Mutating a minibinder against the succinyl-CoA ligase alpha chain

The target is the bacterial succinyl-CoA ligase [ADP-forming] alpha chain.

Target sequence: MSVFIDKNTKVMVQGITGSTALFHTKQMLDYGTKIVAGVTPGKGGQVVEGVPVFNTVEEAKNETGATVSVIYVPAPFAADSILEAADADLDMVICITEHIPVLDMVKVKRYLQGRKTRLVGPNCPGVITADECKMVLCLAIFTKKVMLV

Starting binder sequence: MSERLREWLRVLREQARRMIRDLGVARYRRGMSEFLDYYAGDDFGPDELAFIRRAFEEFAEELAA

The predicted pose of the binder on its target:
Amino acid sequence: MSVFIDKNTKVMVQGITGSTALFHTKQMLDYGTKIVAGVTPGKGGQVVEGVPVFNTVEEAKNETGATVSVIYVPAPFAADSILEAADADLDMVICITEHIPVLDMVKVKRYLQGRKTRLVGPNCPGVITADECKMVLCLAIFTKKVMLV
Amino acid sequence: MSERLREWLRVLREQARRMIRDLGVARYRRGMSEFLDYYAGDDFGPDELAFIRRAFEEFAEELAA
């Protein structure tokens, strides 16, 4: 996998069952992003917006081939979600969550040193590959609608 | 205790194990109420939620030892 995100990139959503994640999952699916799995501990076996949900990132990766994660997990637990994705050797993690404790992120960055997993964020509007893939916060979607529609 | 609750707690105990290992028990404890709200959602009634909260506290004690 190159560092380039495109229409063929298989994406999982960590925290998919939360209301914020549900909204953005629908928006990303409507855009054409290939969301193949969700991850919410304790919710494995459920289906959300046609997306199978798994208890762990590793299960999701093994069952679907997803190589990228978008994290909508609440701030107190977002660092754990990043570490889980790195443990599963995902190529990239995009963390949308705001207000993650600074000490948590110090531990995350130390853990990621020397690992292949690339972290985008936290507290970022998302990643978009023009006309192919979007993993974004609500504001980026609104901006595109205003400019292009 | 229902089979649904038992299986749910088994999965969440493994989540707690990883979080405590990597981020520390103090961090886990500080987020416990939000952790409950997020992962339990509307799936459980008040008596079940009280039981779950006690279980999360027990996870912290056992897994930090």
């Amino acid at each position: 996998m190159s560092v380039f995100i495109d229409k063929n990139t298989k994406v999982m959503v960590q925290g998919i069952t939360g209301s914020t994640a549900l909204f953005h999952t629908k928006q990303m699916l409507d855009y054409g992003t290939k969301i193949v799995a969700g991850v919410t501990p304790g919710k494995g076996g459920q289906v959300v917006e046609g997306v199978p949900v798994f208890n762990t990132v590793e299960e999701a990766k093994n069952e679907t081939g997803a190589t990228v994660s978008v994290i909508y997990v609440p701030a107190p637990f977002a660092a754990d979600s990043i570490l889980e994705a790195a443990d599963a050797d995902l190529d990239m993690v995009i963390c949308i969550t705001e207000h993650i404790p600074v000490l948590d992120m110090v531990k995350v960055k130390r853990y990621l040193q020397g690992r292949k997993t690339r972290l985008v964020g936290p507290n970022c509007p998302g990643v978009i590959t023009a006309d192919e893939c979007k993993m974004v916060l609500c504001l980026a979607i609104f901006t595109k609608k205003v400019m292009l529609v | 205790m229902s089979e649904r609750l038992r299986e749910w707690l088994r999965v969440l105990r493994e989540q707690a194990r990883r979080m405590i290992r990597d981020l520390g028990v103090a961090r886990y404890r500080r987020g416990m109420s939000e952790f409950l709200d997020y992962y339990a959602g509307d799936d459980f009634g008040p008596d079940e939620l009280a039981f779950i909260r006690r279980a999360f506290e027990e996870f912290a004690e056992e897994l930090a030892a």

All structures and binding changes here are a computational model's predictions, not experimental observations.

Round 1 makes L12S/M19Y in the starting binder, which serves as the template. In the binder's first helix, L12 rests on target P41, and M19 on target F77 and D80. The result is a large predicted loss. The model cannot place the variant with confidence. Serine probably offers too little surface to the proline, or tyrosine may fit poorly beside F77.

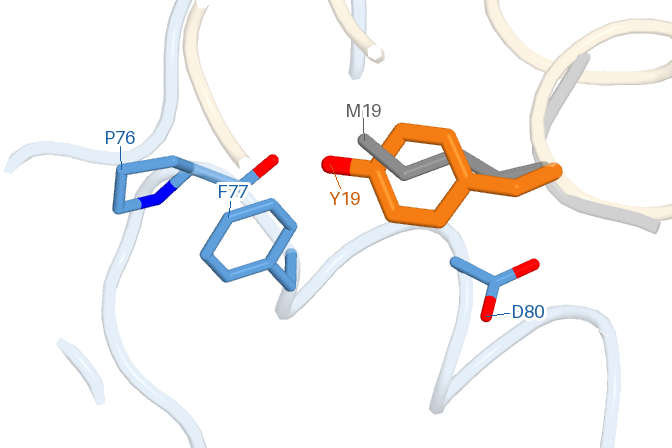
M19Y near target P76, F77 and D80, laid onto the template's pose, with the old side chain gray, the new one orange and target residues blue. In every panel, a dashed line is a polar contact in that particular model; only those that persist from model to model count as bonds in the text.

Round 2 tries Q15P/A40V. Binder Q15 lies against target P41 and hydrogen bonds to D80, while A40, in the second helix, only grazes target K43. A large loss is predicted, with no dependable pose. Proline lacks the backbone NH that a helix needs, making it the likelier culprit.

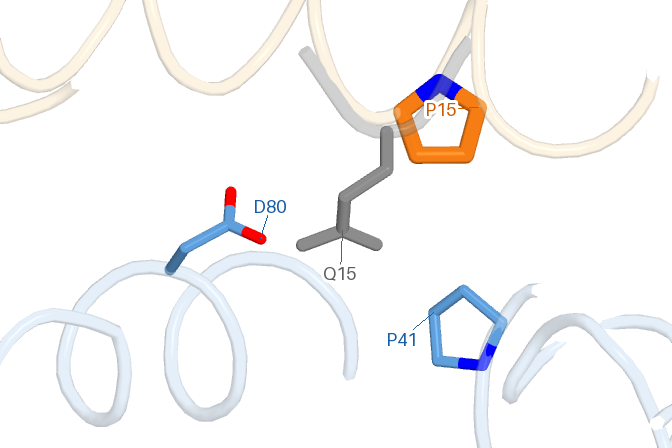
Q15P near target P41 and D80, laid onto the template's pose.

Round 3 pairs R27P/A40I. From the second helix, binder R27 lies against target P76 and D104, hydrogen bonding to the backbone of the former and forming a salt bridge with the latter. A40 is marginal to the interface. The pair gives a predicted loss, and its placement is uncertain. Proline can make neither of arginine's polar interactions, which may be the reason.

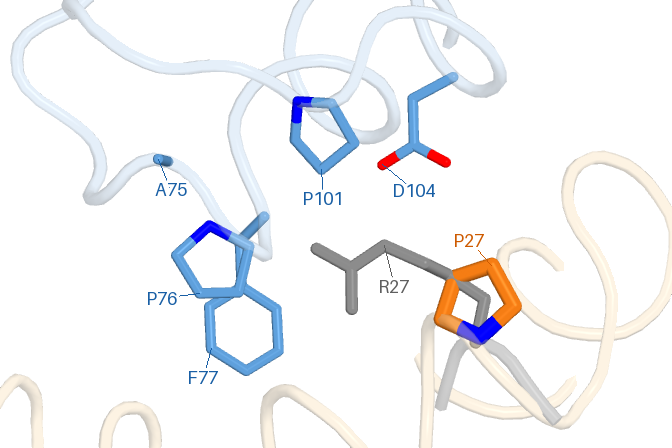
R27P among target P76, F77, P101 and D104.

Round 4 is V11T/R27N. Binder V11 sits against target P41 and N55, and R27 bridges to target D104. The predicted loss is large, and no convincing complex emerges. Asparagine is neutral and probably too short to replace arginine, while threonine makes a nonpolar contact more polar.

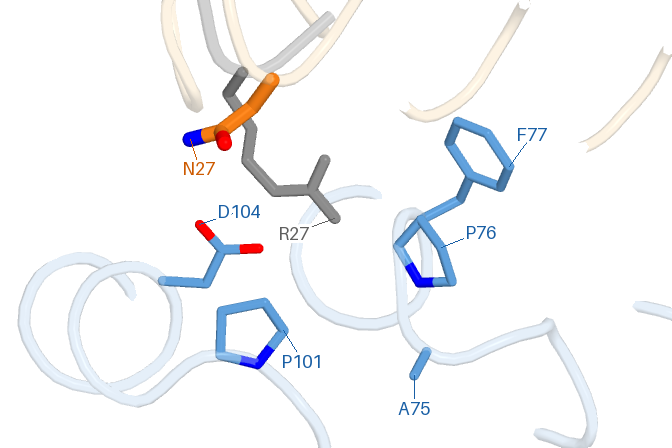
R27N near target P76, P101 and D104, laid onto the template's pose.

Round 5 introduces L12Y/D22V. Binder L12 touches target P41, and D22 lies on target L83, close to the like charge of D87. This brings a predicted gain. Y12 keeps the P41 contact and adds a hydrogen bond to its backbone, while V22 meets target L83 and Y111, although binder L23 slips off target A79. The added bond and the removal of charge repulsion could both contribute. L12Y/D22V becomes the template.

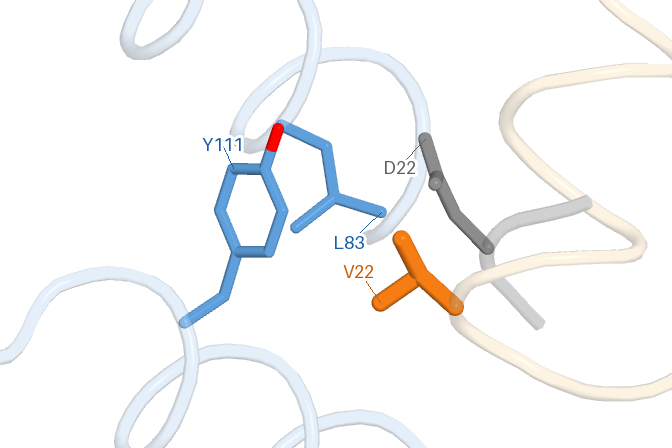
D22V beside target L83 and Y111.

Round 6 tests V11T/R21Y. Binder V11 contacts target P41 and N55, and R21, bridged to target D87 at the start, now just brushes D87 and Y111. The model returns a large predicted loss. T11 keeps valine's partners, and Y21 has no lasting target contact. These small differences do not explain the size of the drop, though a positive charge near D87 may matter even at a distance.

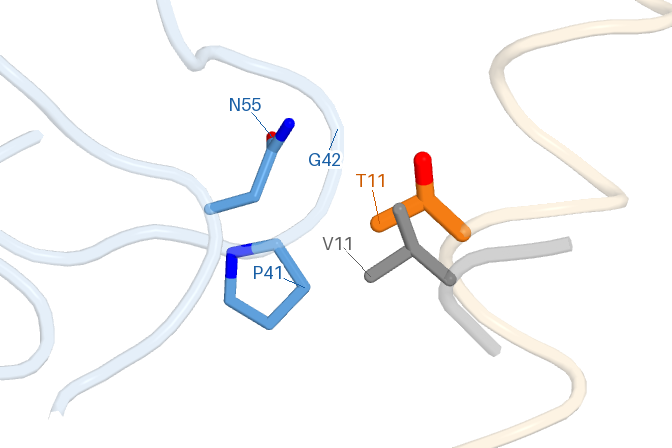
V11T beside target P41, G42 and N55.

Round 7 makes Y39W/D43W in the second helix. Binder Y39 lightly touches target V73 and F77, and D43 forms a salt bridge with target K43. The outcome is a predicted loss. W39 reaches target P74 and P76, and W43 reaches G15, T40 and P74. Binder M32 and F35 also pick up target F77 and P76, respectively, but L23 leaves target L83. The extra packing apparently does not repay the missing salt bridge and the shifted fit.

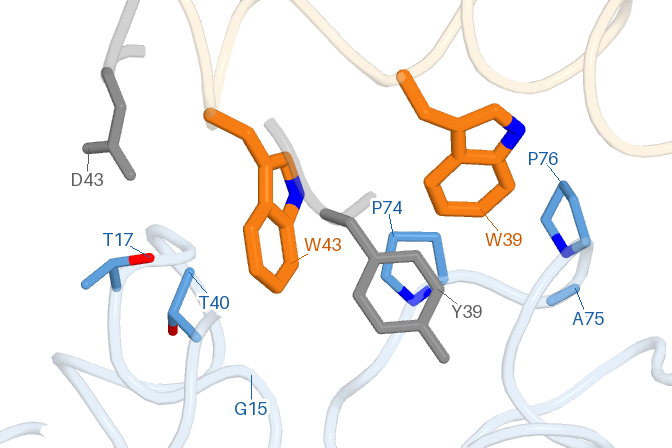
D43W and Y39W near target G15, T40, P74 and P76, with the old binder laid onto the new pose.

In round 8 the mutations are R18K/M19E. Binder R18 lies along target D80, L83 and E84, forming salt bridges with the acids, and M19 touches D80. They produce a large predicted loss, leaving the binding mode unresolved. Glutamate beside D80 is probably repelled, and lysine, though positive, may not span the acids as arginine's broad guanidinium group does.

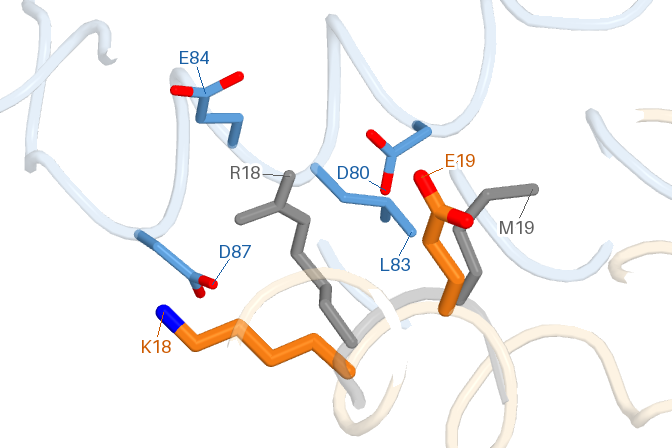
R18K and M19E near target D80, L83, E84 and D87, laid onto the template's pose.

Round 9 tries R21V/L23V. Binder R21 skims target D87 and Y111, while L23 nestles against target L83 and K107, with a backbone hydrogen bond to K107. A large predicted loss follows, without a reliable pose. Valine may be too short to fill the space at position 23, and its branching near the backbone suits helices poorly.

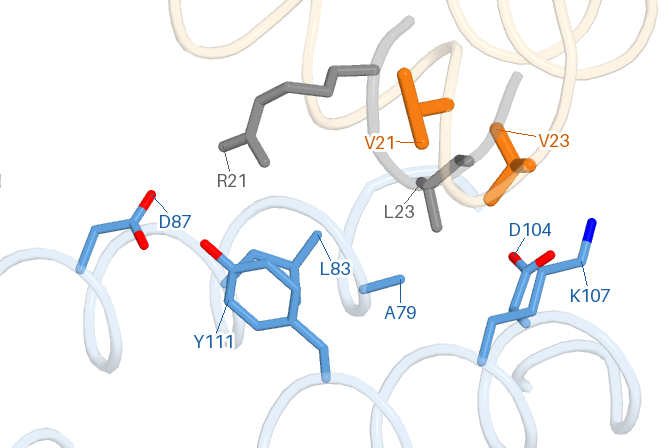
L23V and R21V near target L83, D87, K107 and Y111.

Round 10 combines Q15E/R18H. Binder Q15 now makes only glancing contact with target P41 and D80, whereas R18 pairs with D80 and E84. The prediction is a large loss, and the model settles on no trustworthy arrangement. Adding an acid while swapping arginine for a mostly neutral histidine plausibly leaves this face ill matched to the negative patch.

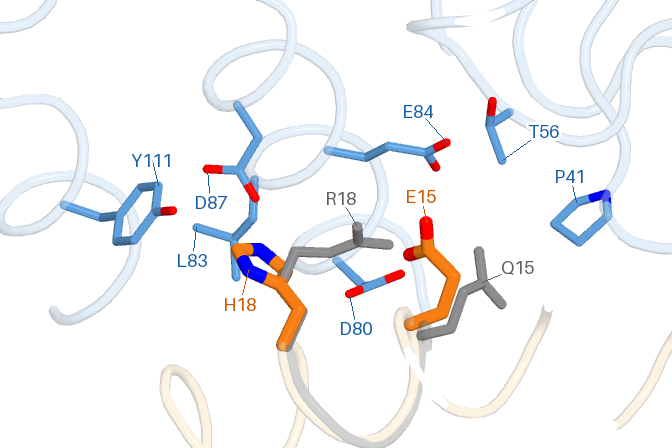
R18H and Q15E near target P41, D80, E84 and D87, laid onto the template's pose.

Round 11 is Q15I/M19R. Binder Q15 is at the edge of contact with target P41 and D80, and M19 rests on D80. Together they yield a predicted gain. I15 packs against P41, and R19 lies on D80, though without a salt bridge. Binder L23 regains target A79, while E34 loses target P76. Nonpolar surface on the proline and positive charge near the acid are both plausible benefits. Both mutations join the template.

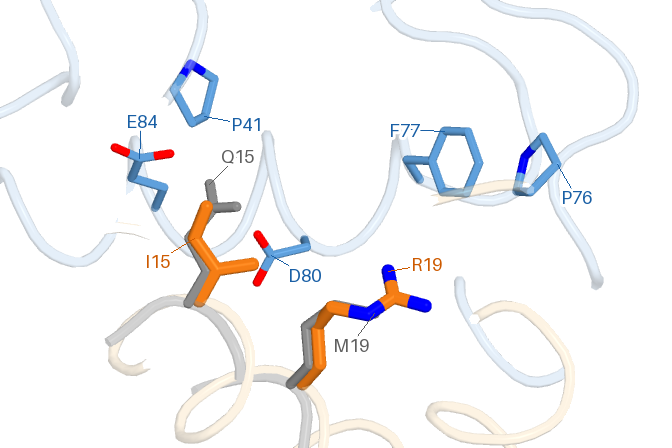
M19R and Q15I near target P41, F77, D80 and E84.

Round 12 tests R18W/R27P. Binder R18 here forms salt bridges with target D80, E84 and D87, and R27 engages target D104 and the P76 backbone. The variant shows a large predicted loss and cannot be confidently positioned. Neither replacement is charged, so the likely cost is leaving both acidic sites without their arginines.

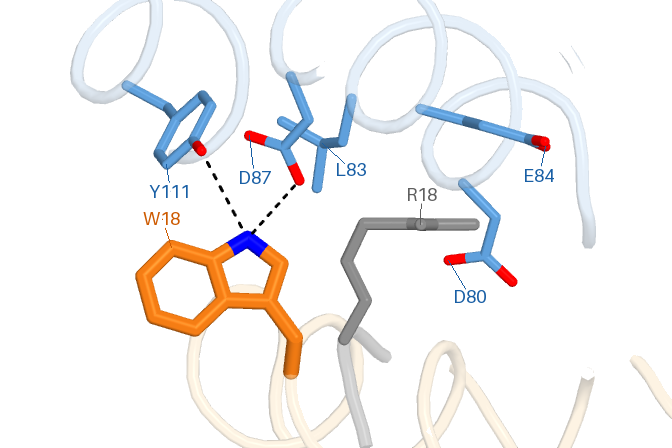
R18W among target D80, L83, E84 and D87.

Round 13 makes L23F/F35M. Binder L23 contacts target A79, L83 and K107, with its backbone bonded to K107, and F35 lies on target F77. A gain is predicted. F23 lacks that hydrogen bond but spreads across target A79, D80, L83, D104 and K107, while M35 stays on F77. Binder R18 now packs against D80, and R19 adds a D80 salt bridge and contact with F77. Binder R27 and Y39 give up packing on target D104 and P41, respectively. The ring probably fills its site better, though methionine may share the credit. The template takes both changes.

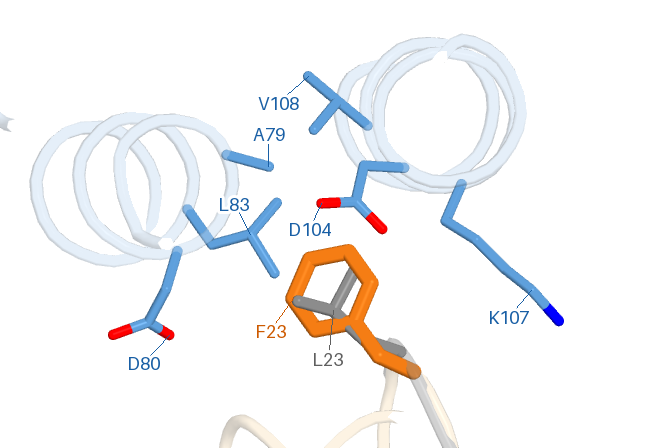
L23F among target A79, D80, L83, D104 and K107.

Round 14 tries F23H/E34R. Binder F23 occupies the site between target A79, L83 and K107, and E34 leans on target P76 and F77. This comes out as a large predicted loss, with no credible pose. The smaller, polar histidine may be a poor filler for that site, and the charge reversal could add to the cost.

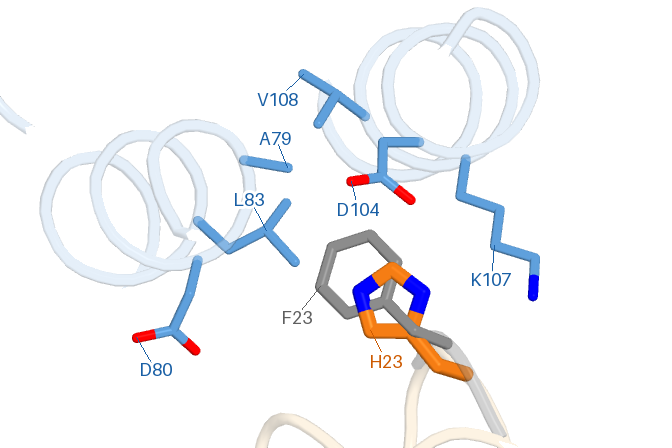
F23H among target A79, L83, D104 and K107.

Round 15 pairs Y12P/E34K. Binder Y12 packs against target P41 and hydrogen bonds to its backbone, while E34 touches target P76 and F77. The predicted loss is large. K34 keeps those neighbors, but P12 has no stable target contact. Other contacts shift: binder R18 gains a bridge to target D87, while R19 loses its bridge to D80. Proline probably both removes the grip on P41 and distorts the first helix.

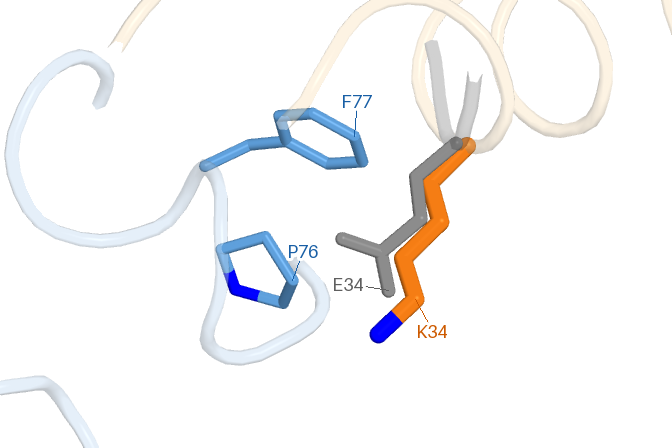
E34K beside target P76 and F77.

Round 16 introduces V22K/Y38L. Binder V22 sits against target L83 and Y111, and Y38 against target P74 and F77. The pair registers a large predicted loss, and where it would sit is unclear. Lysine brings charge to a nonpolar contact, and leucine lacks a flat ring to lay on P74, so either could be responsible.

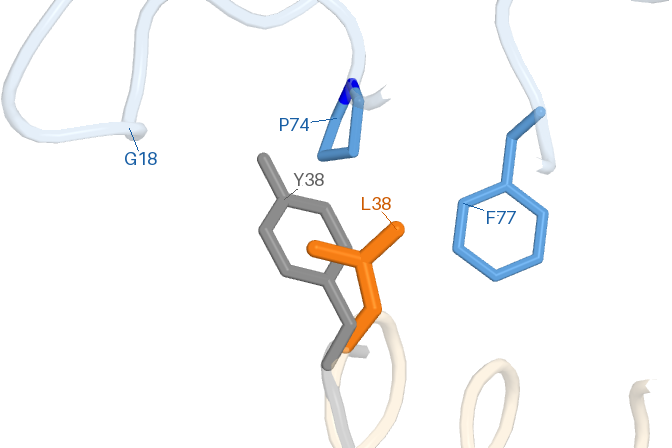
Y38L near target G18, P74 and F77, laid onto the template's pose.

Round 17 is V11I/G31L. Binder V11 contacts target P41 and N55, and G31, in the second helix, scarcely meets target F77. Here there is a predicted gain. I11 keeps the same partners, L31 only grazes target P76, and binder R27 loses its hydrogen bond to the P76 backbone. The contacts offer little explanation, but isoleucine may fit more snugly, and replacing glycine may steady the helix. Both mutations enter the template.

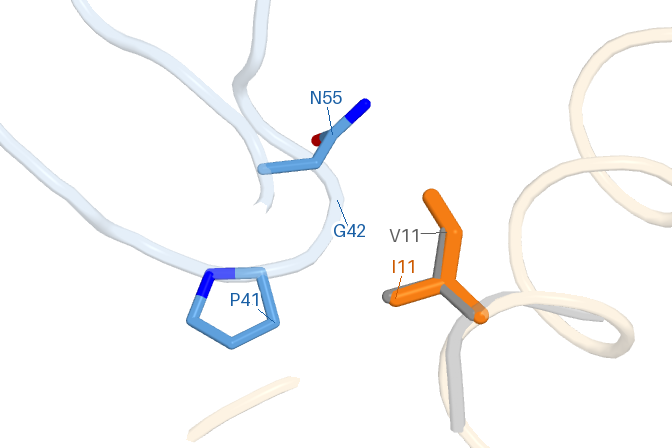
V11I beside target P41, G42 and N55.

Round 18 tests R10E/M35G. Binder R10 has no persistent target contact, and M35 lies on target F77. The result is a predicted loss. E10 remains out of contact and G35 hardly reaches F77. Binder R19 and E34 also come off F77, although R18 gains a bridge to target D87. Glycine probably uncovers the ring and loosens the helix.

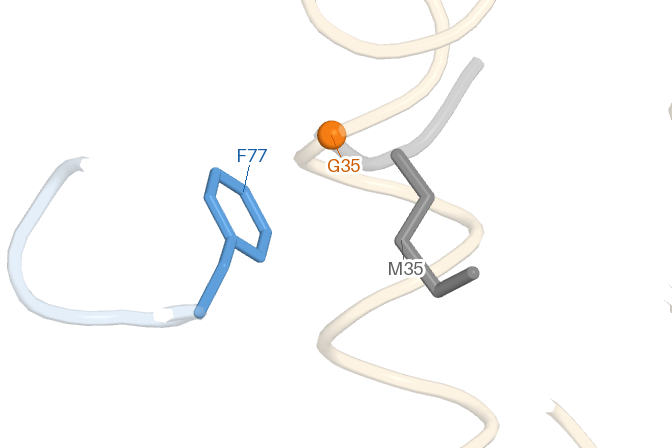
M35G beside target F77.

The best design is the round 17 template, carrying V11I/L12Y/Q15I/M19R/D22V/L23F/G31L/F35M. It shows a large predicted gain over the start, and its interface is modelled with confidence.

Final binder sequence: MSERLREWLRIYREIARRRIRVFGVARYRRLMSEMLDYYAGDDFGPDELAFIRRAFEEFAEELAA

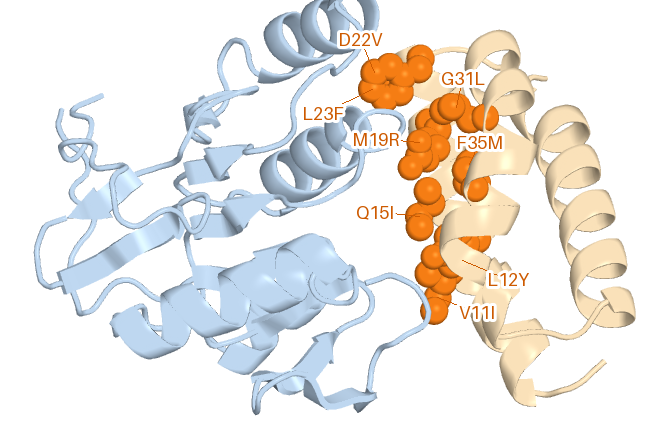
The final complex, with the target pale blue, the binder pale orange and side chains that differ from the start as orange spheres.

Because mutations came in pairs, the preferences at single positions are inferences. The predictions favor nonpolar cover for the target's P41 loop: isoleucines at binder positions 11 and 15, a tyrosine at 12 that also bonds to the backbone, and W8 against target G42. Target D80 and E84 call for arginines at binder 18 and 19. Beside them, a small nonpolar residue at 22 suits target L83 and Y111, and phenylalanine at 23 suits the site lined by target A79, L83 and K107.

In the second helix, the predictions favor keeping R27 opposite target D104 and D43 opposite target K43. Target F77 is covered by binder E34, M35, Y38 and Y39, with Y38 also on target P74, and leucine at 31 is a reasonable replacement for glycine. They argue against proline in either helix, glycine at 35, acids at 15, 19 or 22, smaller or more polar residues at 11, 12 and 23, and replacing R18, R21 or R27. Positive charge at 22 or 34 and tryptophans at 39 and 43 also appear only in variants with predicted losses.